Mutating a minibinder against a bacterial YceI-like protein

The target is a bacterial lipid/polyisoprenoid-binding YceI-like domain-containing protein.

Target sequence: MLTTLTLPLVIAGSAHAGTWEIDASHSSVGFKVRHLMVSWVPGTFDRVSGTVDFDPADPLSLKADVTIDAASIDTGHEKRDRHLRNEDFLDVEKFPTIRFVSRVARARPDGAVELVGDLTLLTVSREVVLLVEGPVSPVKSPWGGRKSGVSATTKFKRSDFGITWNKLMETGDLVVGDEIHVAIELELNEPKDNK

Starting binder sequence: SLYKKLYSKEFKLEDTDKLIDEIIKKFKLNKEQQESLKKQINYRLEKAKKSGDPRAYYPAIRTGILLFLMMYSDNFFAKLFELASQ

Backbone model:
Amino acid sequence: MLTTLTLPLVIAGSAHAGTWEIDASHSSVGFKVRHLMVSWVPGTFDRVSGTVDFDPADPLSLKADVTIDAASIDTGHEKRDRHLRNEDFLDVEKFPTIRFVSRVARARPDGAVELVGDLTLLTVSREVVLLVEGPVSPVKSPWGGRKSGVSATTKFKRSDFGITWNKLMETGDLVVGDEIHVAIELELNEPKDNK
Amino acid sequence: SLYKKLYSKEFKLEDTDKLIDEIIKKFKLNKEQQESLKKQINYRLEKAKKSGDPRAYYPAIRTGILLFLMMYSDNFFAKLFELASQ
């Protein structure tokens, strides 16, 4: 009978592996796209939800399931945002959500984590790789439970998802770039007990 | 630093201009970059004010800073870390 099993397995961590919920009100999904080959147009999706699973002792335990409300797109220009919501772009009445579901986390030499998963946009699912920093060590919330945070970036081509609307400039160049750069800042809430 | 206080009860909305000044000085922003930073923060903050929920102010400021850094720096995570660590 091994009587010492509990001593080597005393988990010193104050946080357990768990599922954390995205705090939609304190999270953001930002993006930028090239315009006229000379500038960036920034925007956000203002409504995001989902979960992040992680064990603070194992950075490779990271899992995420993130849903974005496509209609929440906001570039700061009403006419542009209406166009981005129609069938030329996001077609939000038919496809109200954009979803990322992770499959595997892997370490980078610089200490960051690559989170590999599938991005579903319109009818298309494609593999994307998120470069993740965090989650940070949890802190106590004044409202009970704990909060954490995680940051991520990725890039993808909108044409890979069937979003090909563009215009030609007199030079022959396209007005809107194909590559979308994404930056994500999530606050995470520790879930309540089942009571 | 005022950026770090965005995550606490100690940050006051009237400190927003001081936070902007800290970012301007820390990253030595030129005039165009300063206006871009202010634009991103102010747009998001005005949306938060219309919501009627003062707890939305801090995320709005953070999102504005994120968008600015994303547009003007390839190393924006490192710059976010510099802001948070001071």

All structures and binding effects described here come from computation, not measurement.

Variant 1. Tyr58→Arg leaves predicted binding essentially unchanged. The position lies in helix 4 of the binder, and neither tyrosine nor arginine makes a lasting contact with the target from there. The starting design remains the running best.

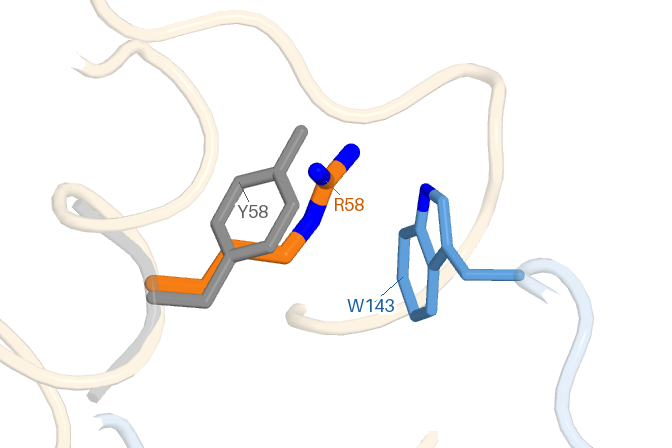
Tyr58→Arg with target Trp143, showing the old side chain in gray, the new one in orange and the target in blue. Dashes in these pictures mark polar contacts in a single prediction; the discussion ignores those that don't recur across predictions.

Variant 2. Leu67→Trp/Met71→Leu comes out far behind in the prediction. In the running best, these helix 4 residues rest against target Thr44 and Pro42, respectively, but the variant cannot be placed reliably on the target. Tryptophan may be too bulky to lie against this strand, although its effect cannot be separated from that of the leucine.

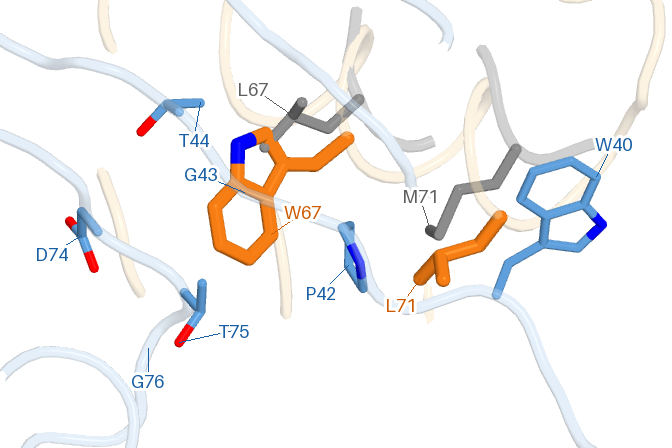
Leu67→Trp/Met71→Leu with target Trp40, Pro42, Gly43 and Thr44.

Variant 3. Lys9→Phe/Met71→Tyr is expected to hurt binding. In a binder loop, Phe9 keeps the lysine's contact with target Pro142 and adds Trp143, while Tyr71 leaves target Pro42 for Trp40. Elsewhere, binder Asp53 gains a hydrogen bond to target His26, and binder Phe81 meets target Glu133. The loss at Pro42 may outweigh these gains, but neither mutation is tested alone.

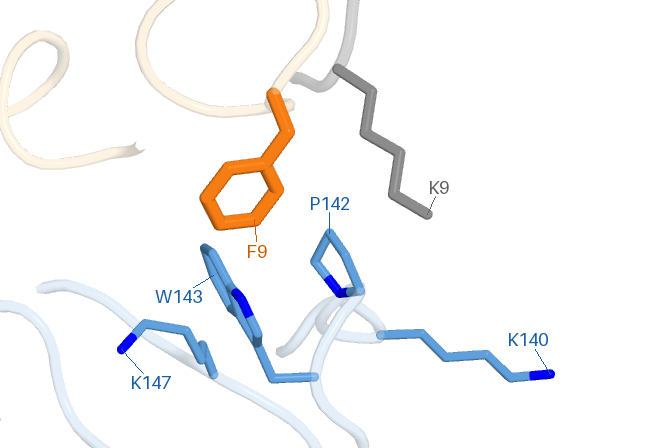
Lys9→Phe with target Lys140, Pro142, Trp143 and Lys147, the old binder superimposed on the new pose.

Variant 4. With Tyr43→Trp/Leu67→Ala, predicted affinity falls sharply, and no dependable binding pose emerges. In the running best, Tyr43 of helix 3 hydrogen-bonds to target Asp74 and lies against both Asp74 and Gly76. Tryptophan lacks the tyrosine hydroxyl, and alanine removes most of the side chain that covers target Thr44. Either loss could be responsible.

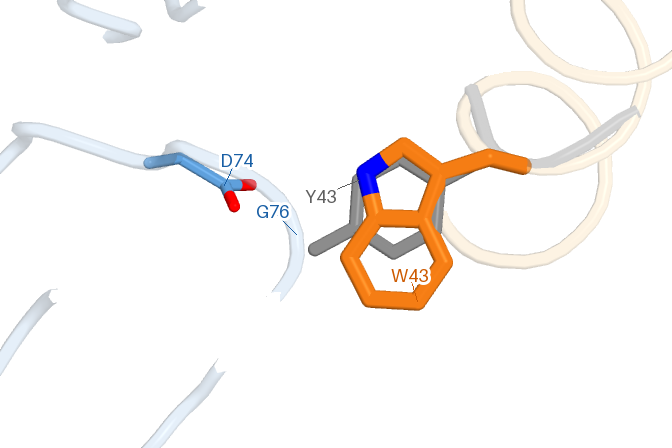
Tyr43→Trp with target Asp74 and Gly76, the variant superimposed on the earlier design's pose.

Variant 5. Lys9→Met is computed to be about neutral. The lysine touches target Pro142, whereas methionine touches the neighboring Trp143. Trading one contact for another and removing a charge makes little difference, which suggests that the interface depends little on this loop position. The starting design is still the running best.

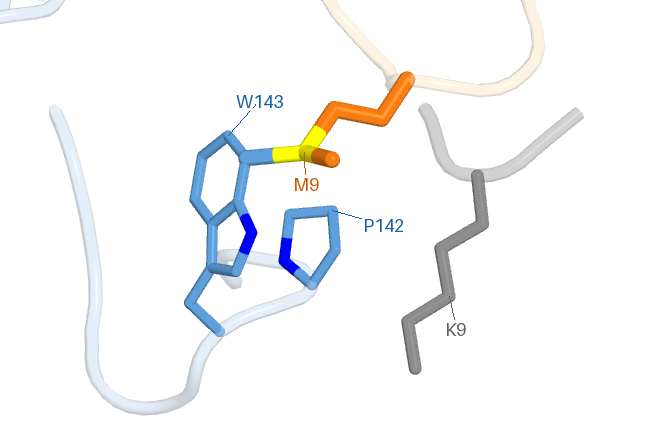
Lys9→Met with target Pro142 and Trp143.

Variant 6. For Arg55→Gln/Phe77→Leu, predicted binding is roughly unchanged. Gln55, in helix 4, preserves both the backbone hydrogen bond to target His26 and the packing against Trp143. In helix 5, Phe77 spans target Glu133, Ser151, Ala152 and Thr153, while leucine reaches only Thr153. A smaller hydrophobic residue seems tolerable here, but the pair offers no advantage and is not kept.

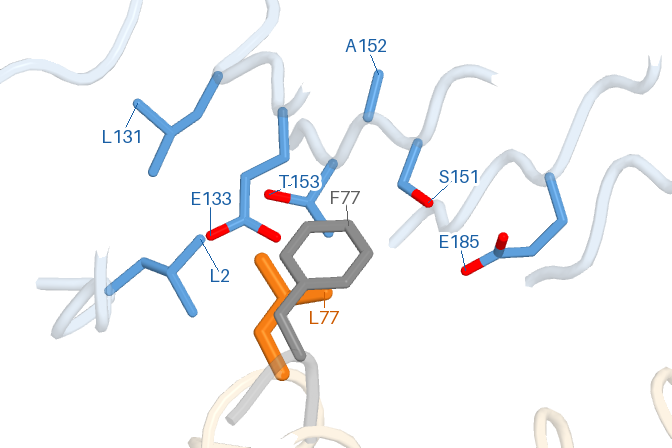
Phe77→Leu with target Leu131, Glu133, Ser151, Ala152 and Thr153.

Variant 7. Met70→Leu improves predicted binding. This helix 4 methionine lies across the target strands that carry Gly30, Phe31 and Lys32 and His181, Val182 and Ala183. Leucine retains Phe31, Lys32 and Ala183, along with the backbone hydrogen bond to Lys32, so added contact at this position does not explain the gain. One possibility is that leucine, having fewer rotatable bonds, gives up less freedom on binding. Leu70 is carried forward in the new running best.

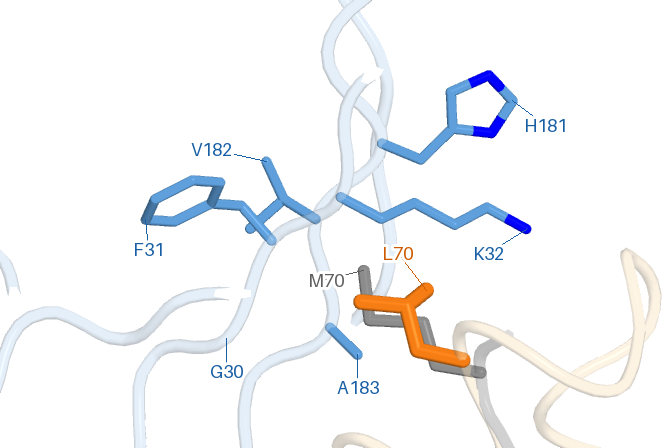
Met70→Leu with target Gly30, Phe31, Lys32, His181, Val182 and Ala183.

Variant 8. Lys9→Gly/Phe77→Arg is computed to be unfavorable. Position 9 now has no persistent target contact as either lysine or glycine. Arg77 forms a salt bridge with target Glu133 and still touches Thr153, but it loses the phenylalanine's contacts with Leu131, Ser151 and Ala152. The likely reading is that an exposed charge pair does not repay the lost packing, though the glycine may also play a part.

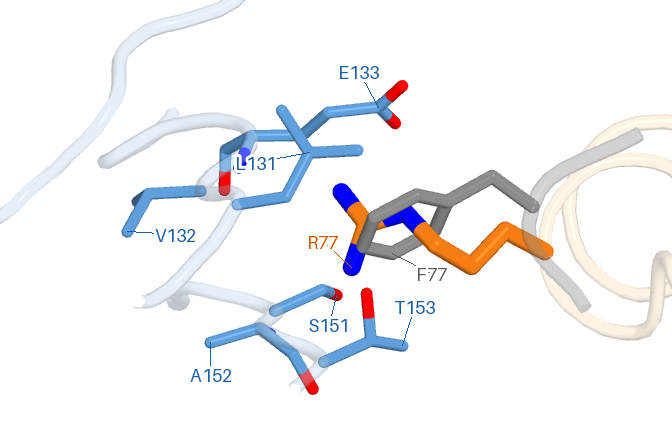
Phe77→Arg with target Leu131, Glu133, Ser151, Ala152 and Thr153.

Variant 9. Predicted binding is reduced by Phe76→His/Phe77→Trp, both in helix 5. The more polar His76 keeps target Ala183 but loses Thr153. Trp77 covers much the same surface as phenylalanine, adding target Val132 and giving up Ala152. Weaker hydrophobic packing at 76 or a poorer fit of the larger ring at 77 could account for the result.

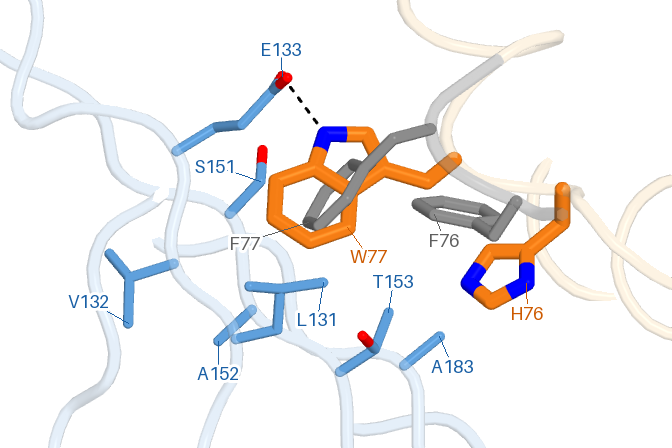
Phe76→His/Phe77→Trp with target Leu131, Val132, Glu133, Ser151, Ala152, Thr153 and Ala183.

Variant 10. Phe77→Ala comes out behind in the prediction. The ring covers target Leu131, Glu133, Ser151, Ala152 and Thr153, whereas the methyl group only grazes Glu133. Binder Thr63 also loses its packing against target Ser28, and new contacts from binder Lys9 to target Trp143 and binder Leu80 to target Glu185 do not compensate. As a single mutation, this is direct evidence that the prediction favors a substantial side chain at 77.

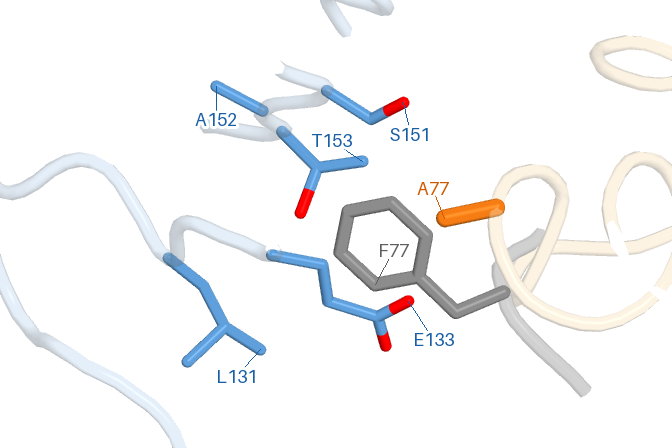
Phe77→Ala with target Leu131, Glu133, Ser151, Ala152 and Thr153.

Variant 11. Arg62→Lys/Leu70→Phe has little net effect on predicted affinity. Lys62, in helix 4, keeps the salt bridge to target Glu187 but not the arginine's packing against it. Phe70 retains the leucine's contacts and extends to target His181 and Val182. Binder Lys9 picks up target Trp143, while binder Thr63 loses its packing on target Ser28 and binder Asp74 loses its salt bridge to target Lys32. Gains and losses may cancel, and the running best stays as it is.

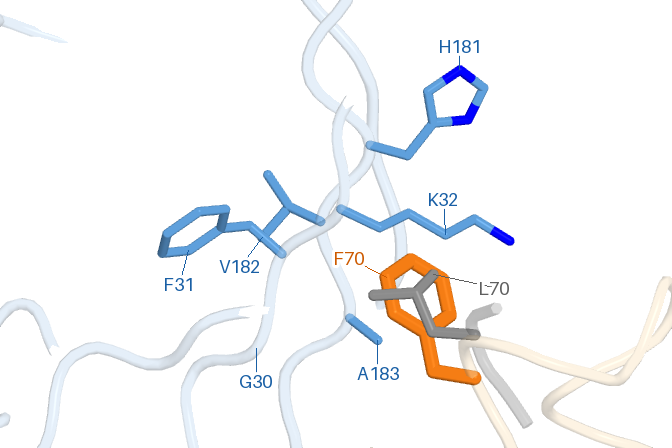
Leu70→Phe with target Gly30, Phe31, Lys32, His181, Val182 and Ala183.

Variant 12. With Lys9→Gly/Leu66→Met, predicted affinity rises. Position 9 stays clear of the target before and after. In helix 4, Leu66 touches only target Glu185, while methionine also reaches Ser28 and Ala183. Its longer, unbranched chain plausibly settles better across these neighboring strands, although an effect of glycine on the binder's loop cannot be excluded. Both mutations join Leu70 in the running best.

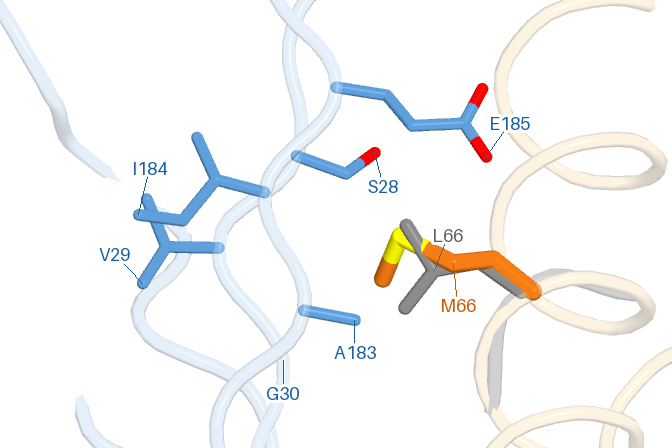
Leu66→Met with target Ser28, Val29, Gly30, Ala183, Ile184 and Glu185.

Variant 13. Pro59→Phe/Phe77→Lys is expected to weaken binding. Phe59, in helix 4, extends the proline's contact with target His26 to Ser27 and Ser28. Lys77 keeps target Leu131, Glu133 and Thr153 but loses Ser151 and Ala152. Binder Thr63, Leu67 and Phe81 also lose their packing against target Ser28, Gly30 and Glu133, respectively. The result echoes the arginine at 77, but the new ring at 59 could also be disturbing how the helix sits.

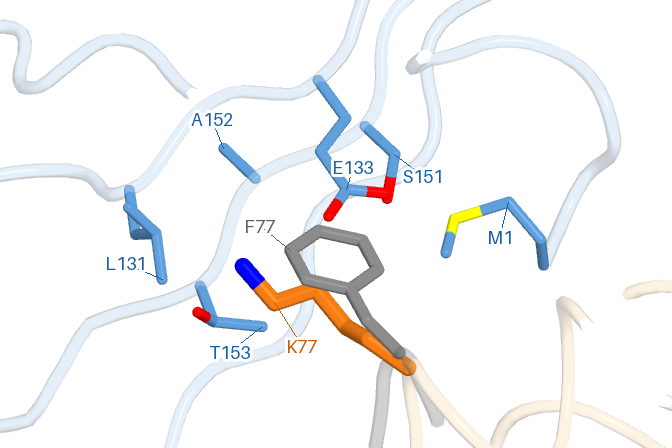
Phe77→Lys with target Leu131, Glu133, Ser151, Ala152 and Thr153.

Variant 14. Tyr58→Arg, now made in the binder carrying Gly9, Met66 and Leu70, comes out ahead in the prediction. Neither side chain holds a contact with the target, but binder Arg62, one helical turn away, regains a hydrogen bond to the backbone of target His26 that it made in the starting design. The benefit therefore seems indirect. The same mutation is neutral in variant 1, so its value appears to depend on the surrounding design. Arg58 is added to the running best.

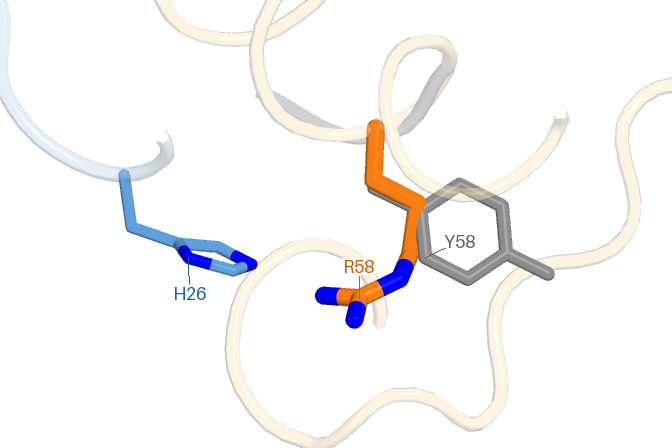
Tyr58→Arg with target His26.

Variant 15. Met66→Ile/Leu70→Tyr is computed to be strongly unfavorable. Ile66 touches only target Glu185, giving up Ser28 and Ala183. Tyr70 keeps the leucine's contacts, which now include target His181 and Val182, and adds a hydrogen bond to the Val182 backbone. Binder Arg62 gains packing against target His26, but binder Thr63 loses its hydrogen bond to target Ser28 and binder Leu67 leaves target Gly30. These losses suggest that helix 4 is seated less well, whether because of the β-branched isoleucine, the need to accommodate the tyrosine hydroxyl, or both.

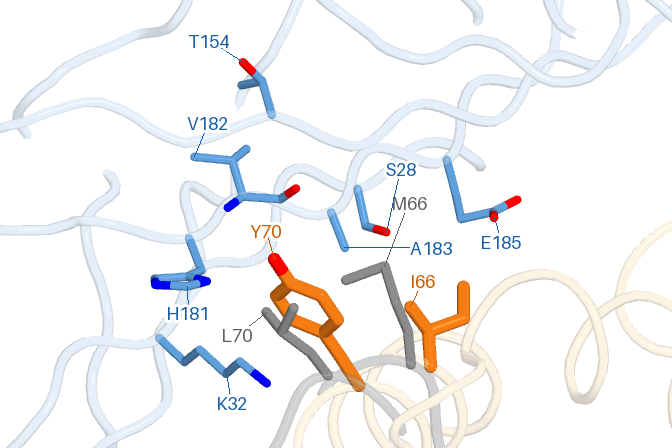
Met66→Ile/Leu70→Tyr with target Ser28, Lys32, His181, Val182, Ala183 and Glu185.

Variant 16. Predicted binding is about the same with Arg55→Glu/Phe77→Leu. Position 55 has no stable target contact here with either charge, and Leu77 reaches the same target residues as phenylalanine. Binder Arg44 gains a hydrogen bond to target Thr44 and salt bridges to target Asp46 and Asp74, while binder Leu67 and Phe76 lose target Gly43 and Thr153, respectively. As in variant 6, leucine seems an adequate substitute at 77, but the pair is not adopted.

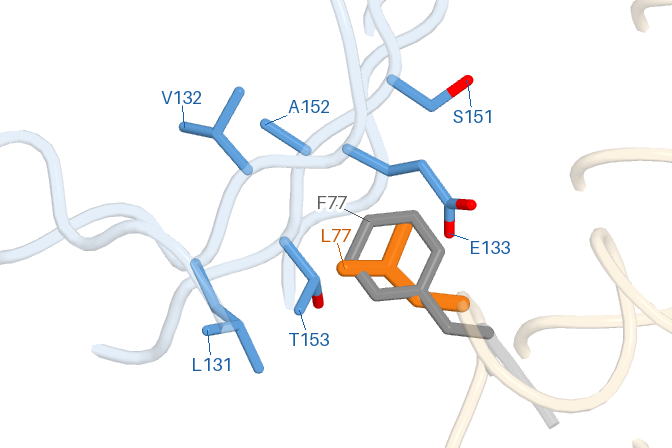
Phe77→Leu with target Leu131, Glu133, Ser151, Ala152 and Thr153.

Variant 17. Leu70→Lys greatly reduces predicted binding, leaving no credible pose for the complex. The leucine nestles against target Phe31, Lys32, His181, Val182 and Ala183. Lysine would bring a positive charge into this packed site, beside the target's own Lys32. The cost of removing water from that charge, perhaps together with repulsion, is a likely explanation.

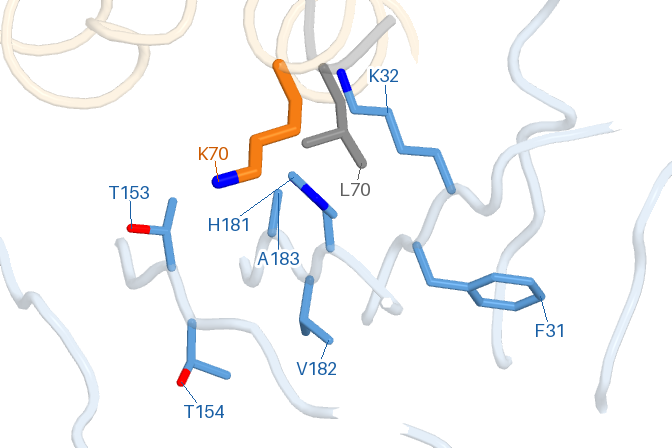
Leu70→Lys with target Phe31, Lys32, His181, Val182 and Ala183.

Variant 18. Arg44→Val is expected to hurt binding severely, and the binder's placement becomes uncertain. In the running best, this helix 3 arginine only brushes target Gly43, Thr44 and Asp74, so its contacts there do not explain so large a loss. It does, however, form salt bridges with target Asp46 and Asp74 in the starting design and in variant 16. Valine may remove a useful attraction to this acidic patch, and it is also less suited to a helix.

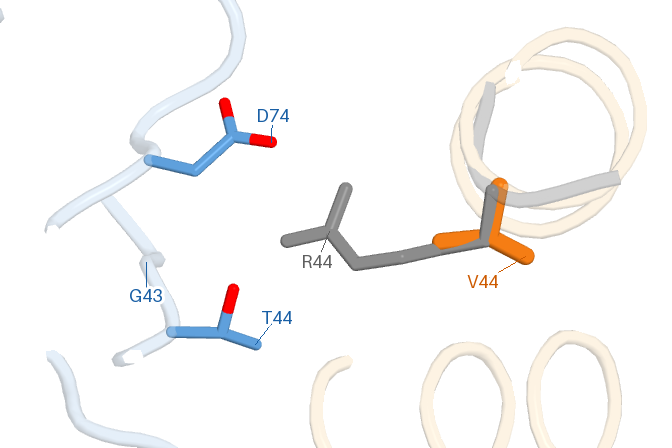
Arg44→Val with target Gly43, Thr44 and Asp74, the variant superimposed on the earlier design's pose.

The best design overall is variant 14, which carries Lys9→Gly/Tyr58→Arg/Leu66→Met/Met70→Leu. It comes out far ahead of the starting design in the prediction, and its interface is modelled with confidence.

Final binder sequence: SLYKKLYSGEFKLEDTDKLIDEIIKKFKLNKEQQESLKKQINYRLEKAKKSGDPRAYRPAIRTGIMLFLLMYSDNFFAKLFELASQ

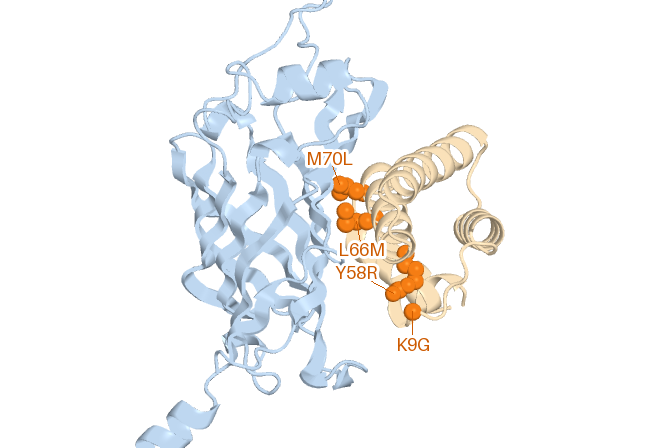
The whole final complex, with the target in pale blue, the binder in pale orange and the side chains that differ from the start as orange spheres.

For this target, the predictions favor a hydrophobic helix face laid across the strands. Binder position 70, against target Phe31, Lys32 and His181 to Ala183, needs a nonpolar side chain: leucine improves on methionine, and phenylalanine appears tolerable. Methionine at 66 is favored for reaching target Ser28, Ala183 and Glu185. Binder Leu67 covers target Gly30, Gly43 and Thr44, and binder Met71 covers target Pro42. Every variant that changes either falls behind, though always with a second mutation present. In helix 5, Phe76 lies on target Thr153 and Ala183, and position 77 does best with phenylalanine or leucine over target Leu131, Glu133 and Ser151 to Thr153.

Around this core, the modelled interface favors complementary polar groups. Binder Tyr43 hydrogen-bonds to target Asp74, binder Lys47 pairs with target Asp46 and Asp74, and arginine is worth keeping nearby at 44. Binder Arg62 engages target Glu187 and the backbone of His26, a residue that binder Pro59 also touches. Binder Thr63 and Tyr7 hydrogen-bond to target Ser28 and Glu185, respectively, and binder Asp74 pairs with target Lys32. Binder positions 9 and 55 appear permissive, while arginine at 58 seems to help indirectly in the later design.

The predictions argue most clearly against lysine at binder position 70, valine at 44 and alanine at 77. Paired mutations also caution against a positive charge at 77, isoleucine at 66 together with tyrosine at 70, and a much larger or smaller residue at 67. In these models, a new salt bridge or hydrogen bond is seldom an improvement when it comes with a loss of packing on the strands.